The surface covered by this binder joins a patch of β-strands to a neighbouring helical stretch, with exposed hydrophobic side chains bordered by charged ones. It belongs to CRP, the cAMP-activated global transcriptional regulator of Escherichia coli O157:H7.

Target sequence: MVLGKPQTDPTLEWFLSHCHIHKYPSKSTLIHQGEKAETLYYIVKGSVAVLIKDEEGKEMILSYLNQGDFIGELGLFEEGQERSAWVRAKTACEVAEISYKKFRQLIQVNPDILMRLSAQMARRLQVTSEKVGNLAFLDVTGRIAQTLLNLAKQPDAMTHPDGMQIKITRQEIGQIVGCSRETVGRILKMLEDQNLISAHGKTIVVYGTR

The starting minibinder has 71 residues: SGKYKKEAKWMTRKLKKFIKKVFKKNPEMAQAVIDLIEKIAGDDIGQDDPESFEKFLAVVDAVIAIAMFFI

Predicted complex (target, then binder):
Amino acid sequence: MVLGKPQTDPTLEWFLSHCHIHKYPSKSTLIHQGEKAETLYYIVKGSVAVLIKDEEGKEMILSYLNQGDFIGELGLFEEGQERSAWVRAKTACEVAEISYKKFRQLIQVNPDILMRLSAQMARRLQVTSEKVGNLAFLDVTGRIAQTLLNLAKQPDAMTHPDGMQIKITRQEIGQIVGCSRETVGRILKMLEDQNLISAHGKTIVVYGTR
Amino acid sequence: SGKYKKEAKWMTRKLKKFIKKVFKKNPEMAQAVIDLIEKIAGDDIGQDDPESFEKFLAVVDAVIAIAMFFI
Repeated sequence: MVLGKPQTDPTLEWFLSHCHIHKYPSKSTLIHQGEKAETLYYIVKGSVAVLIKDEEGKEMILSYLNQGDFIGELGLFEEGQERSAWVRAKTACEVAEISYKKFRQLIQVNPDILMRLSAQMARRLQVTSEKVGNLAFLDVTGRIAQTLLNLAKQPDAMTHPDGMQIKITRQEIGQIVGCSRETVGRILKMLEDQNLISAHGKTIVVYGTR
Repeated sequence: SGKYKKEAKWMTRKLKKFIKKVFKKNPEMAQAVIDLIEKIAGDDIGQDDPESFEKFLAVVDAVIAIAMFFI
């Protein structure tokens, strides 16, 4: 930092100057499920919980949101939506609030604020994509493991003191299970670290088979 | 015991209801998300052990991440 001062964000400061800053004590409710969506929120300080309730009032926490997070951005794009969840202060919070109508006016004056909201949505999309990809990766792990077990049962598999030995490349495994060679390599390493296989070149020993 | 199975059933019911609310104007998207939950978590919900429950929670975490665009 050449100036010796913490970085400032002039677009954010300008945006906040047009918002109503509301203080929420810990455990107070910011958003009630079922309310009409008319307001965009931004967390200036503190943390909130997003939750749903059953008919008996039992709560399921969906997520926490922290300083720097927008809340309720979909209502900006979908007229007539109702809030799908409760939002409650986890800590004491300072929250910037602005109507969707006013926010649209701010976009006309300074479109950079829309880019800030879009950047947050893009980051959430990346995190979401990674989480979904991890689920598919675990499914691929099971398919690779089953493929190795099936190959260990084939007549051309060789006996080994610790199980059965097979010959197959990472590329061939990937073609069978529908993933990249790099993904196969990671999964084989994970299976080896768990002491389920030994993999050296294209030679794989599948433990506990015979 | 059935402790994990009971909790998973409750969470699945609420999550499916929540998804239907979130995507009520786009029922094809709601059904696609619900189908993903059931496909990825289906066999594991039937297991009543900590490992199966952790896999179920990973599915729940991913679905919640999707839904957080729409609160």

None of these binders was made or assayed, so all structures and binding effects are predictions.

Binder helix 1 lies across the target's strands around I52 and M60, while helix 3 follows the target's helical stretch from R124 to L135. Each variant is compared with its parent, the best design so far. Changes always refer to binder residues.

Problem: What does K14L do in helix 1?

Solution: It scores far above the parent and is carried forward. Lysine rests against target D54, whereas leucine also reaches I52, K53 and M60. A branched hydrocarbon probably suits this greasy strand surface better than a charged side chain.

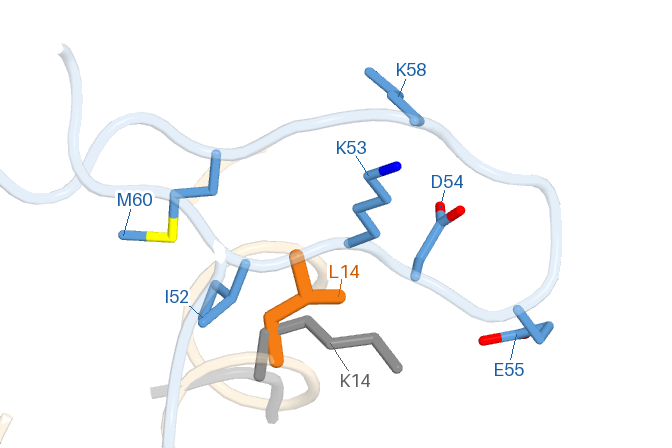
K14L, with the old side chain gray, the new one orange, and target residues including I52, D54 and M60 blue. The close-ups each come from a single predicted structure, whose polar contacts are dashed; the description keeps to bonds found in a majority of the models.

Problem: How does helix 3 respond to D61A, A62I and M68Y?

Solution: This variant scores far below the parent. A61 loses the salt bridge to target K131, and I62 only grazes V132 where alanine fitted against K131, V132 and L135. Y68 hydrogen-bonds to target S63 but leaves V50. The whole binder shifts, and no single change can be blamed.

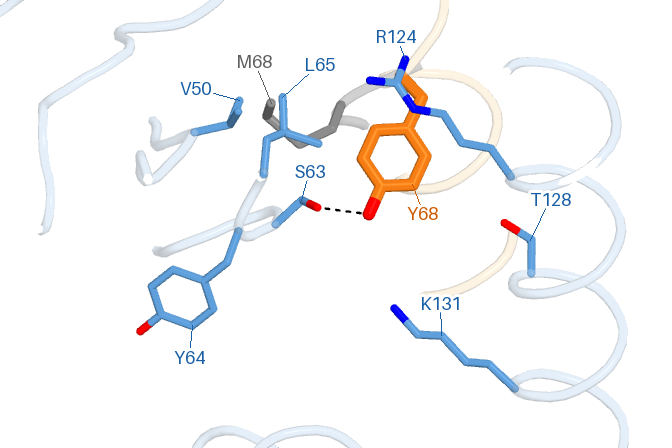
M68Y beside target V50, S63, L65 and R124.

Problem: What follows from A62Y, F70S and I71V, toward the binder's C-terminus?

Solution: The set is predicted to be damaging. S70 exchanges phenylalanine's hydrophobic contact with target L74 for a backbone hydrogen bond to S84, while V71 still meets V50. Both Y62 and its neighbour D61 lose contact with target K131, removing a salt bridge.

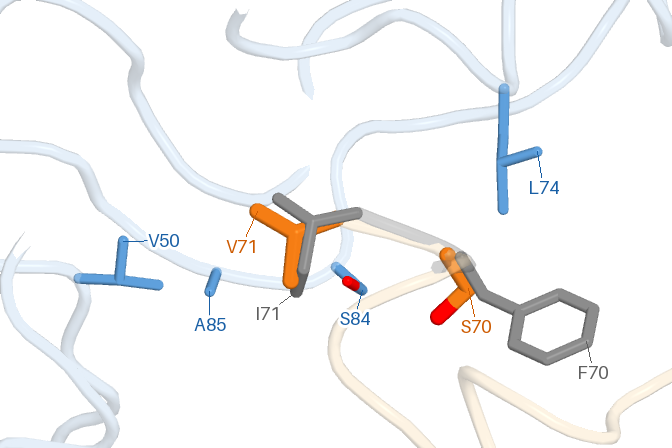
I71V and F70S near target V50, L74, S84 and A85.

Problem: Where does a variant with K21R in helix 1 and A58F and F69L in helix 3 land?

Solution: It scores above the parent and replaces it. R21 hydrogen-bonds to target Q33 and the backbone of S84, residues that lysine only leaned on. F58 settles against target L138, which alanine hardly reached, and L69 adds T128 to its contacts with R124 and L125. Any of these could contribute.

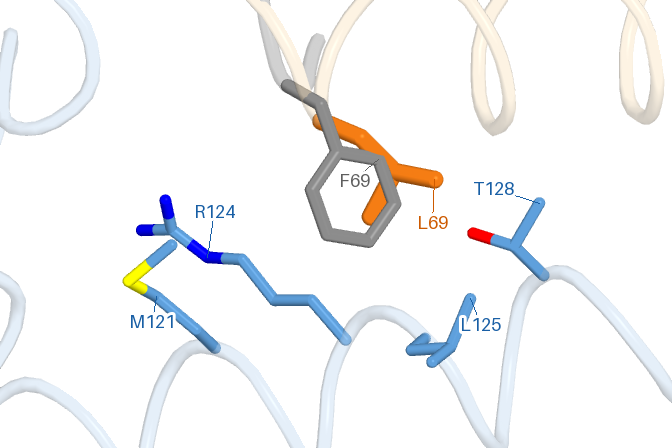
F69L among target M121, R124, L125 and T128.

Problem: What is the effect of M68H alone, in helix 3?

Solution: The change is predicted to be damaging. Histidine hydrogen-bonds to target S63 and touches L65 but gives up V50, much as tyrosine did. Methionine's flexible, nonpolar contact seems worth more here than a hydrogen bond.

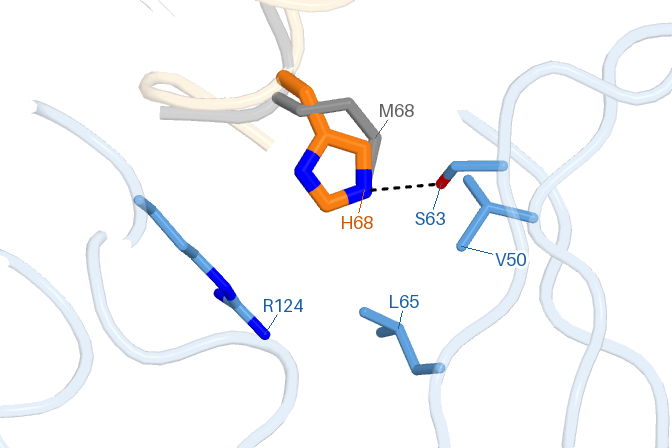
M68H with target V50, S63, L65 and R124.

Problem: What if three aromatic residues change through W10M, F18L and F58V?

Solution: The variant scores below the parent. Tryptophan hydrogen-bonded to target D54 and covered K58, E59 and M60, whereas M10 finds no lasting partner. L18 keeps target I52 and L62 but loses S84, and V58 adds N134 and L135. Losing the tryptophan is a plausible cause, though it is not isolated.

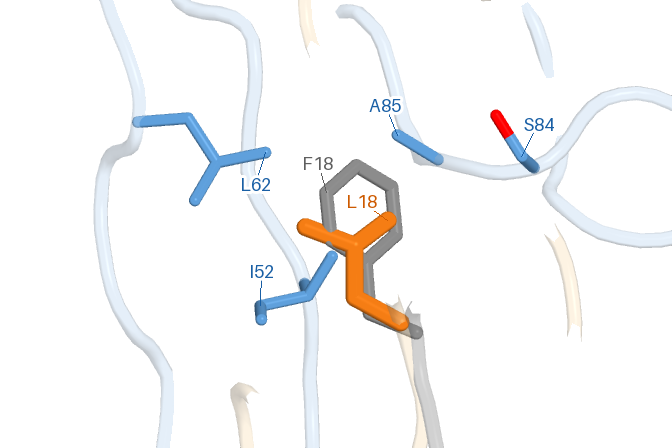
F18L beside target I52, L62, S84 and A85.

Problem: How do I40Y in helix 2, A65S in helix 3 and the terminal I71V fare?

Solution: They are predicted to be tolerated, and the parent stays. Y40 reaches target L138 from a position that had no steady contact, and S65 adds a side-chain hydrogen bond to T128. These extra contacts bring no clear net benefit.

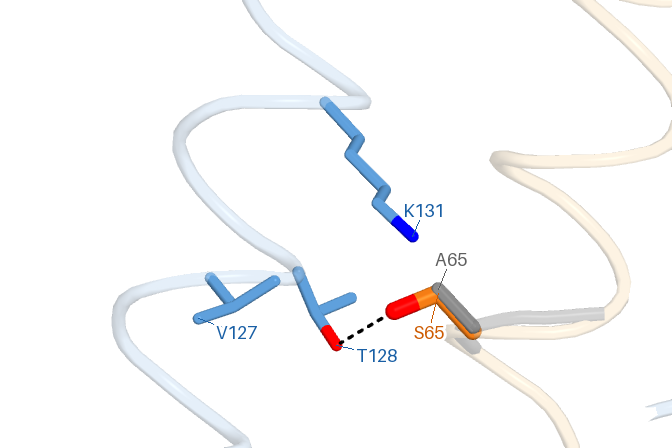
A65S next to target V127, T128 and K131.

Problem: What does I71V do by itself?

Solution: It scores about level with the parent and is not kept. Either side chain only brushes target G72, L74 and S84, so removing a methyl group probably matters little.

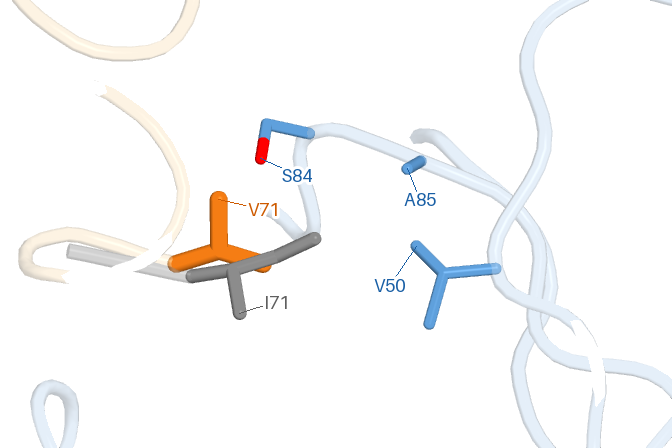
I71V near target V50, S84 and A85.

Problem: What comes of E54D, V60I and A65S, all in helix 3?

Solution: They are predicted to be tolerated, leaving the parent in place. Position 54 has no steady target contact either way, and position 60 still only skims target M60. S65 again bonds to target T128, perhaps merely repaying the cost of taking its hydroxyl out of water.

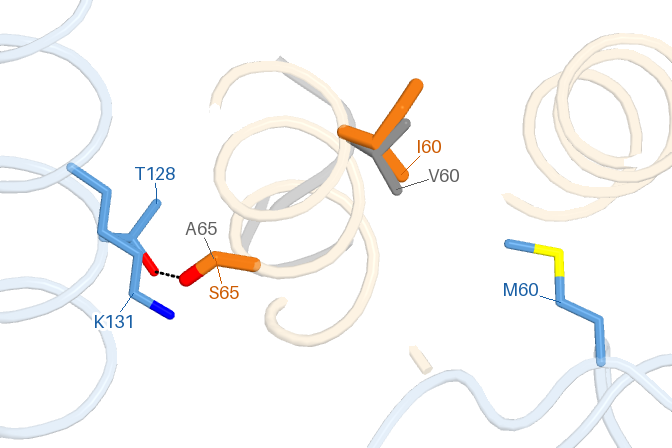
A65S and V60I with target M60, T128 and K131.

Problem: How does the combination of R13K, D61K and A65S compare?

Solution: It scores below the parent. In helix 1, K13 loses arginine's salt bridge to target E55. K61 puts a positive charge near target K131, where aspartate formed another bridge. Since A65S appears in tolerated variants, the lost charge pairs are the likelier cause.

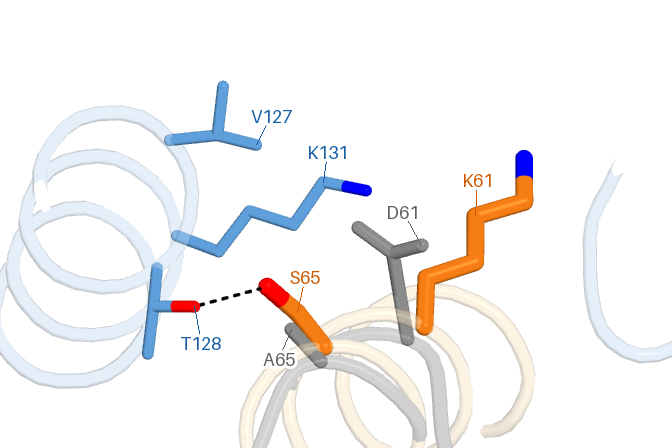
A65S and D61K beside target V127, T128 and K131.

Problem: What happens when helix 1 takes M11I, R13H and K17Y?

Solution: The trio is predicted to be strongly damaging. I11 still touches target M60, but the salt bridges to E55 give way to a hydrogen bond from H13 and a glancing contact from Y17. Binder L14 also loses target I52. Positive charge facing E55 may help seat this helix.

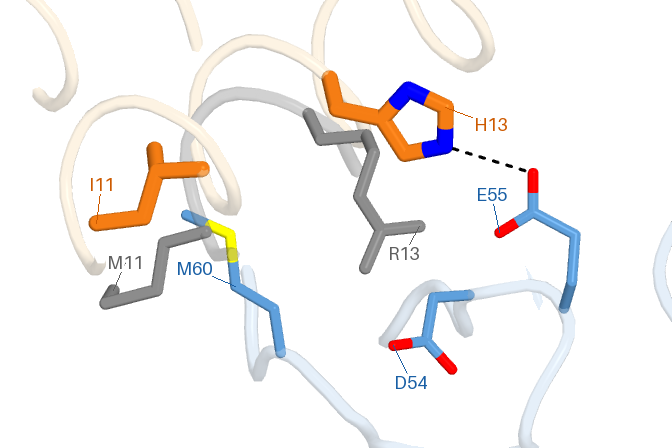
R13H and M11I with target D54, E55 and M60.

Problem: How does A62Y fare on its own?

Solution: It scores far below the parent. Tyrosine adds contact with target V132 and a hydrogen bond to the backbone of K131, but binder D61, A65 and I66 lose contacts with target K131, T128 and V132, respectively. A bulky residue probably keeps the helices from fitting closely, consistent with the earlier variants carrying isoleucine or tyrosine here.

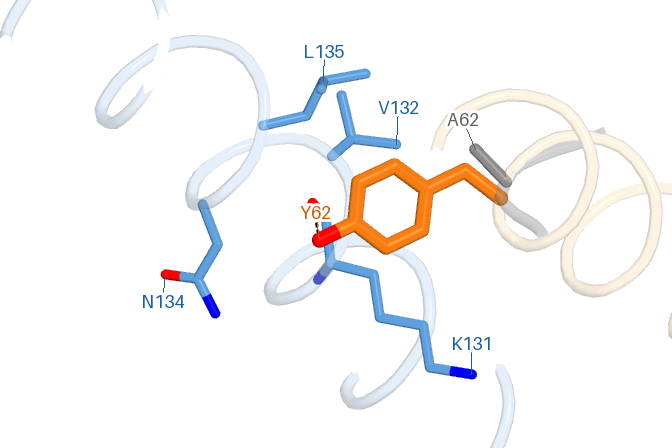
A62Y among target K131, V132, N134 and L135.

Problem: What results from I40Y and D44Y in helix 2, together with I71V?

Solution: The combination is predicted to be advantageous and becomes the parent. Neither helix 2 position had a steady contact before; now Y40 lies against target L135 and D139, and Y44 grazes L138. I71V alone was neutral, which points toward the tyrosines, but I40Y also appeared in a neutral variant, and neither is tested alone.

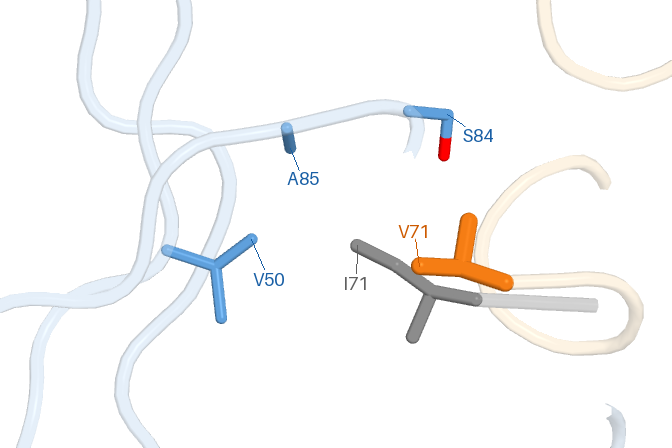
I71V shown with target V50, S84 and A85.

Problem: What about L15I, Y40L and I64T, one in each helix?

Solution: The variant scores below the parent. Each position keeps its target partners: M60 for I15, L135 and D139 for L40, and L62 for T64. Binder R13 loses its bridge to target E55, and polar threonine may suit L62 poorly, but the contacts do not clearly explain the result.

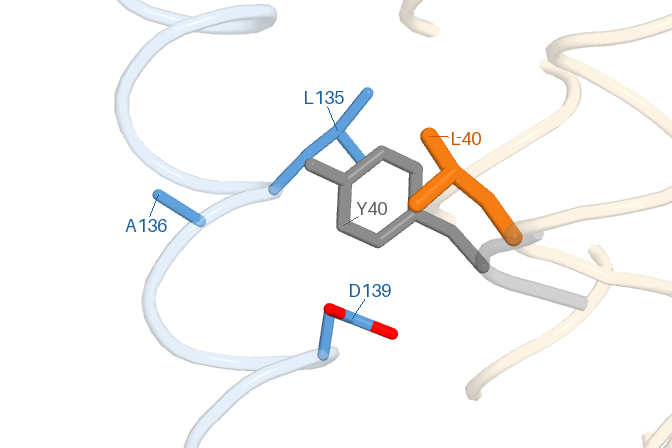
Y40L beside target L135, A136 and D139.

The best design carries K14L, K21R, I40Y, D44Y, A58F, F69L and I71V. It scores far above the start, and its interface is predicted with confidence.

Final sequence: SGKYKKEAKWMTRLLKKFIKRVFKKNPEMAQAVIDLIEKYAGDYIGQDDPESFEKFLFVVDAVIAIAMLFV

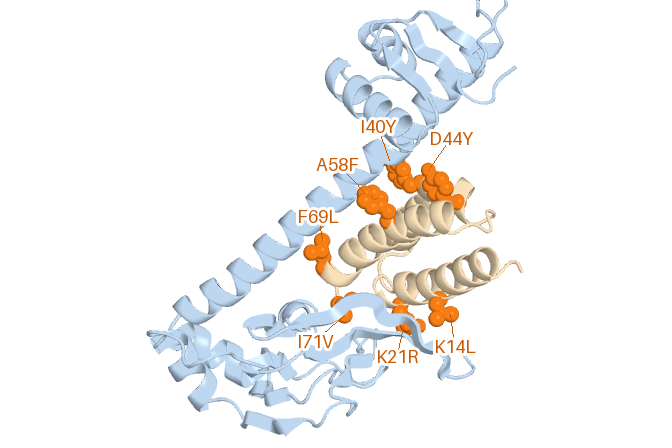
The final complex, with the target pale blue, the binder pale orange and side chains that differ from the start as orange spheres.

On the target's strands, the predictions favor hydrophobic cover over I52, M60 and L62, most clearly from leucine at binder position 14, alongside aromatic W10 and F18. Around that patch they favor complementary polar groups: R13 and K17 facing target E55, and R21 bonding to Q33 and S84.

Along the target's helices, they favor acidic D61 opposite K131, a small alanine at 62, and hydrophobic or aromatic side chains at 40, 58, 69 and 70, although the evidence for all but position 62 comes only from combined changes. Position 68 does best with nonpolar methionine against target V50, while 71 accepts isoleucine or valine. The changes to avoid are bulk at 62, polar rings at 68, and giving up the salt bridges to target E55 and K131.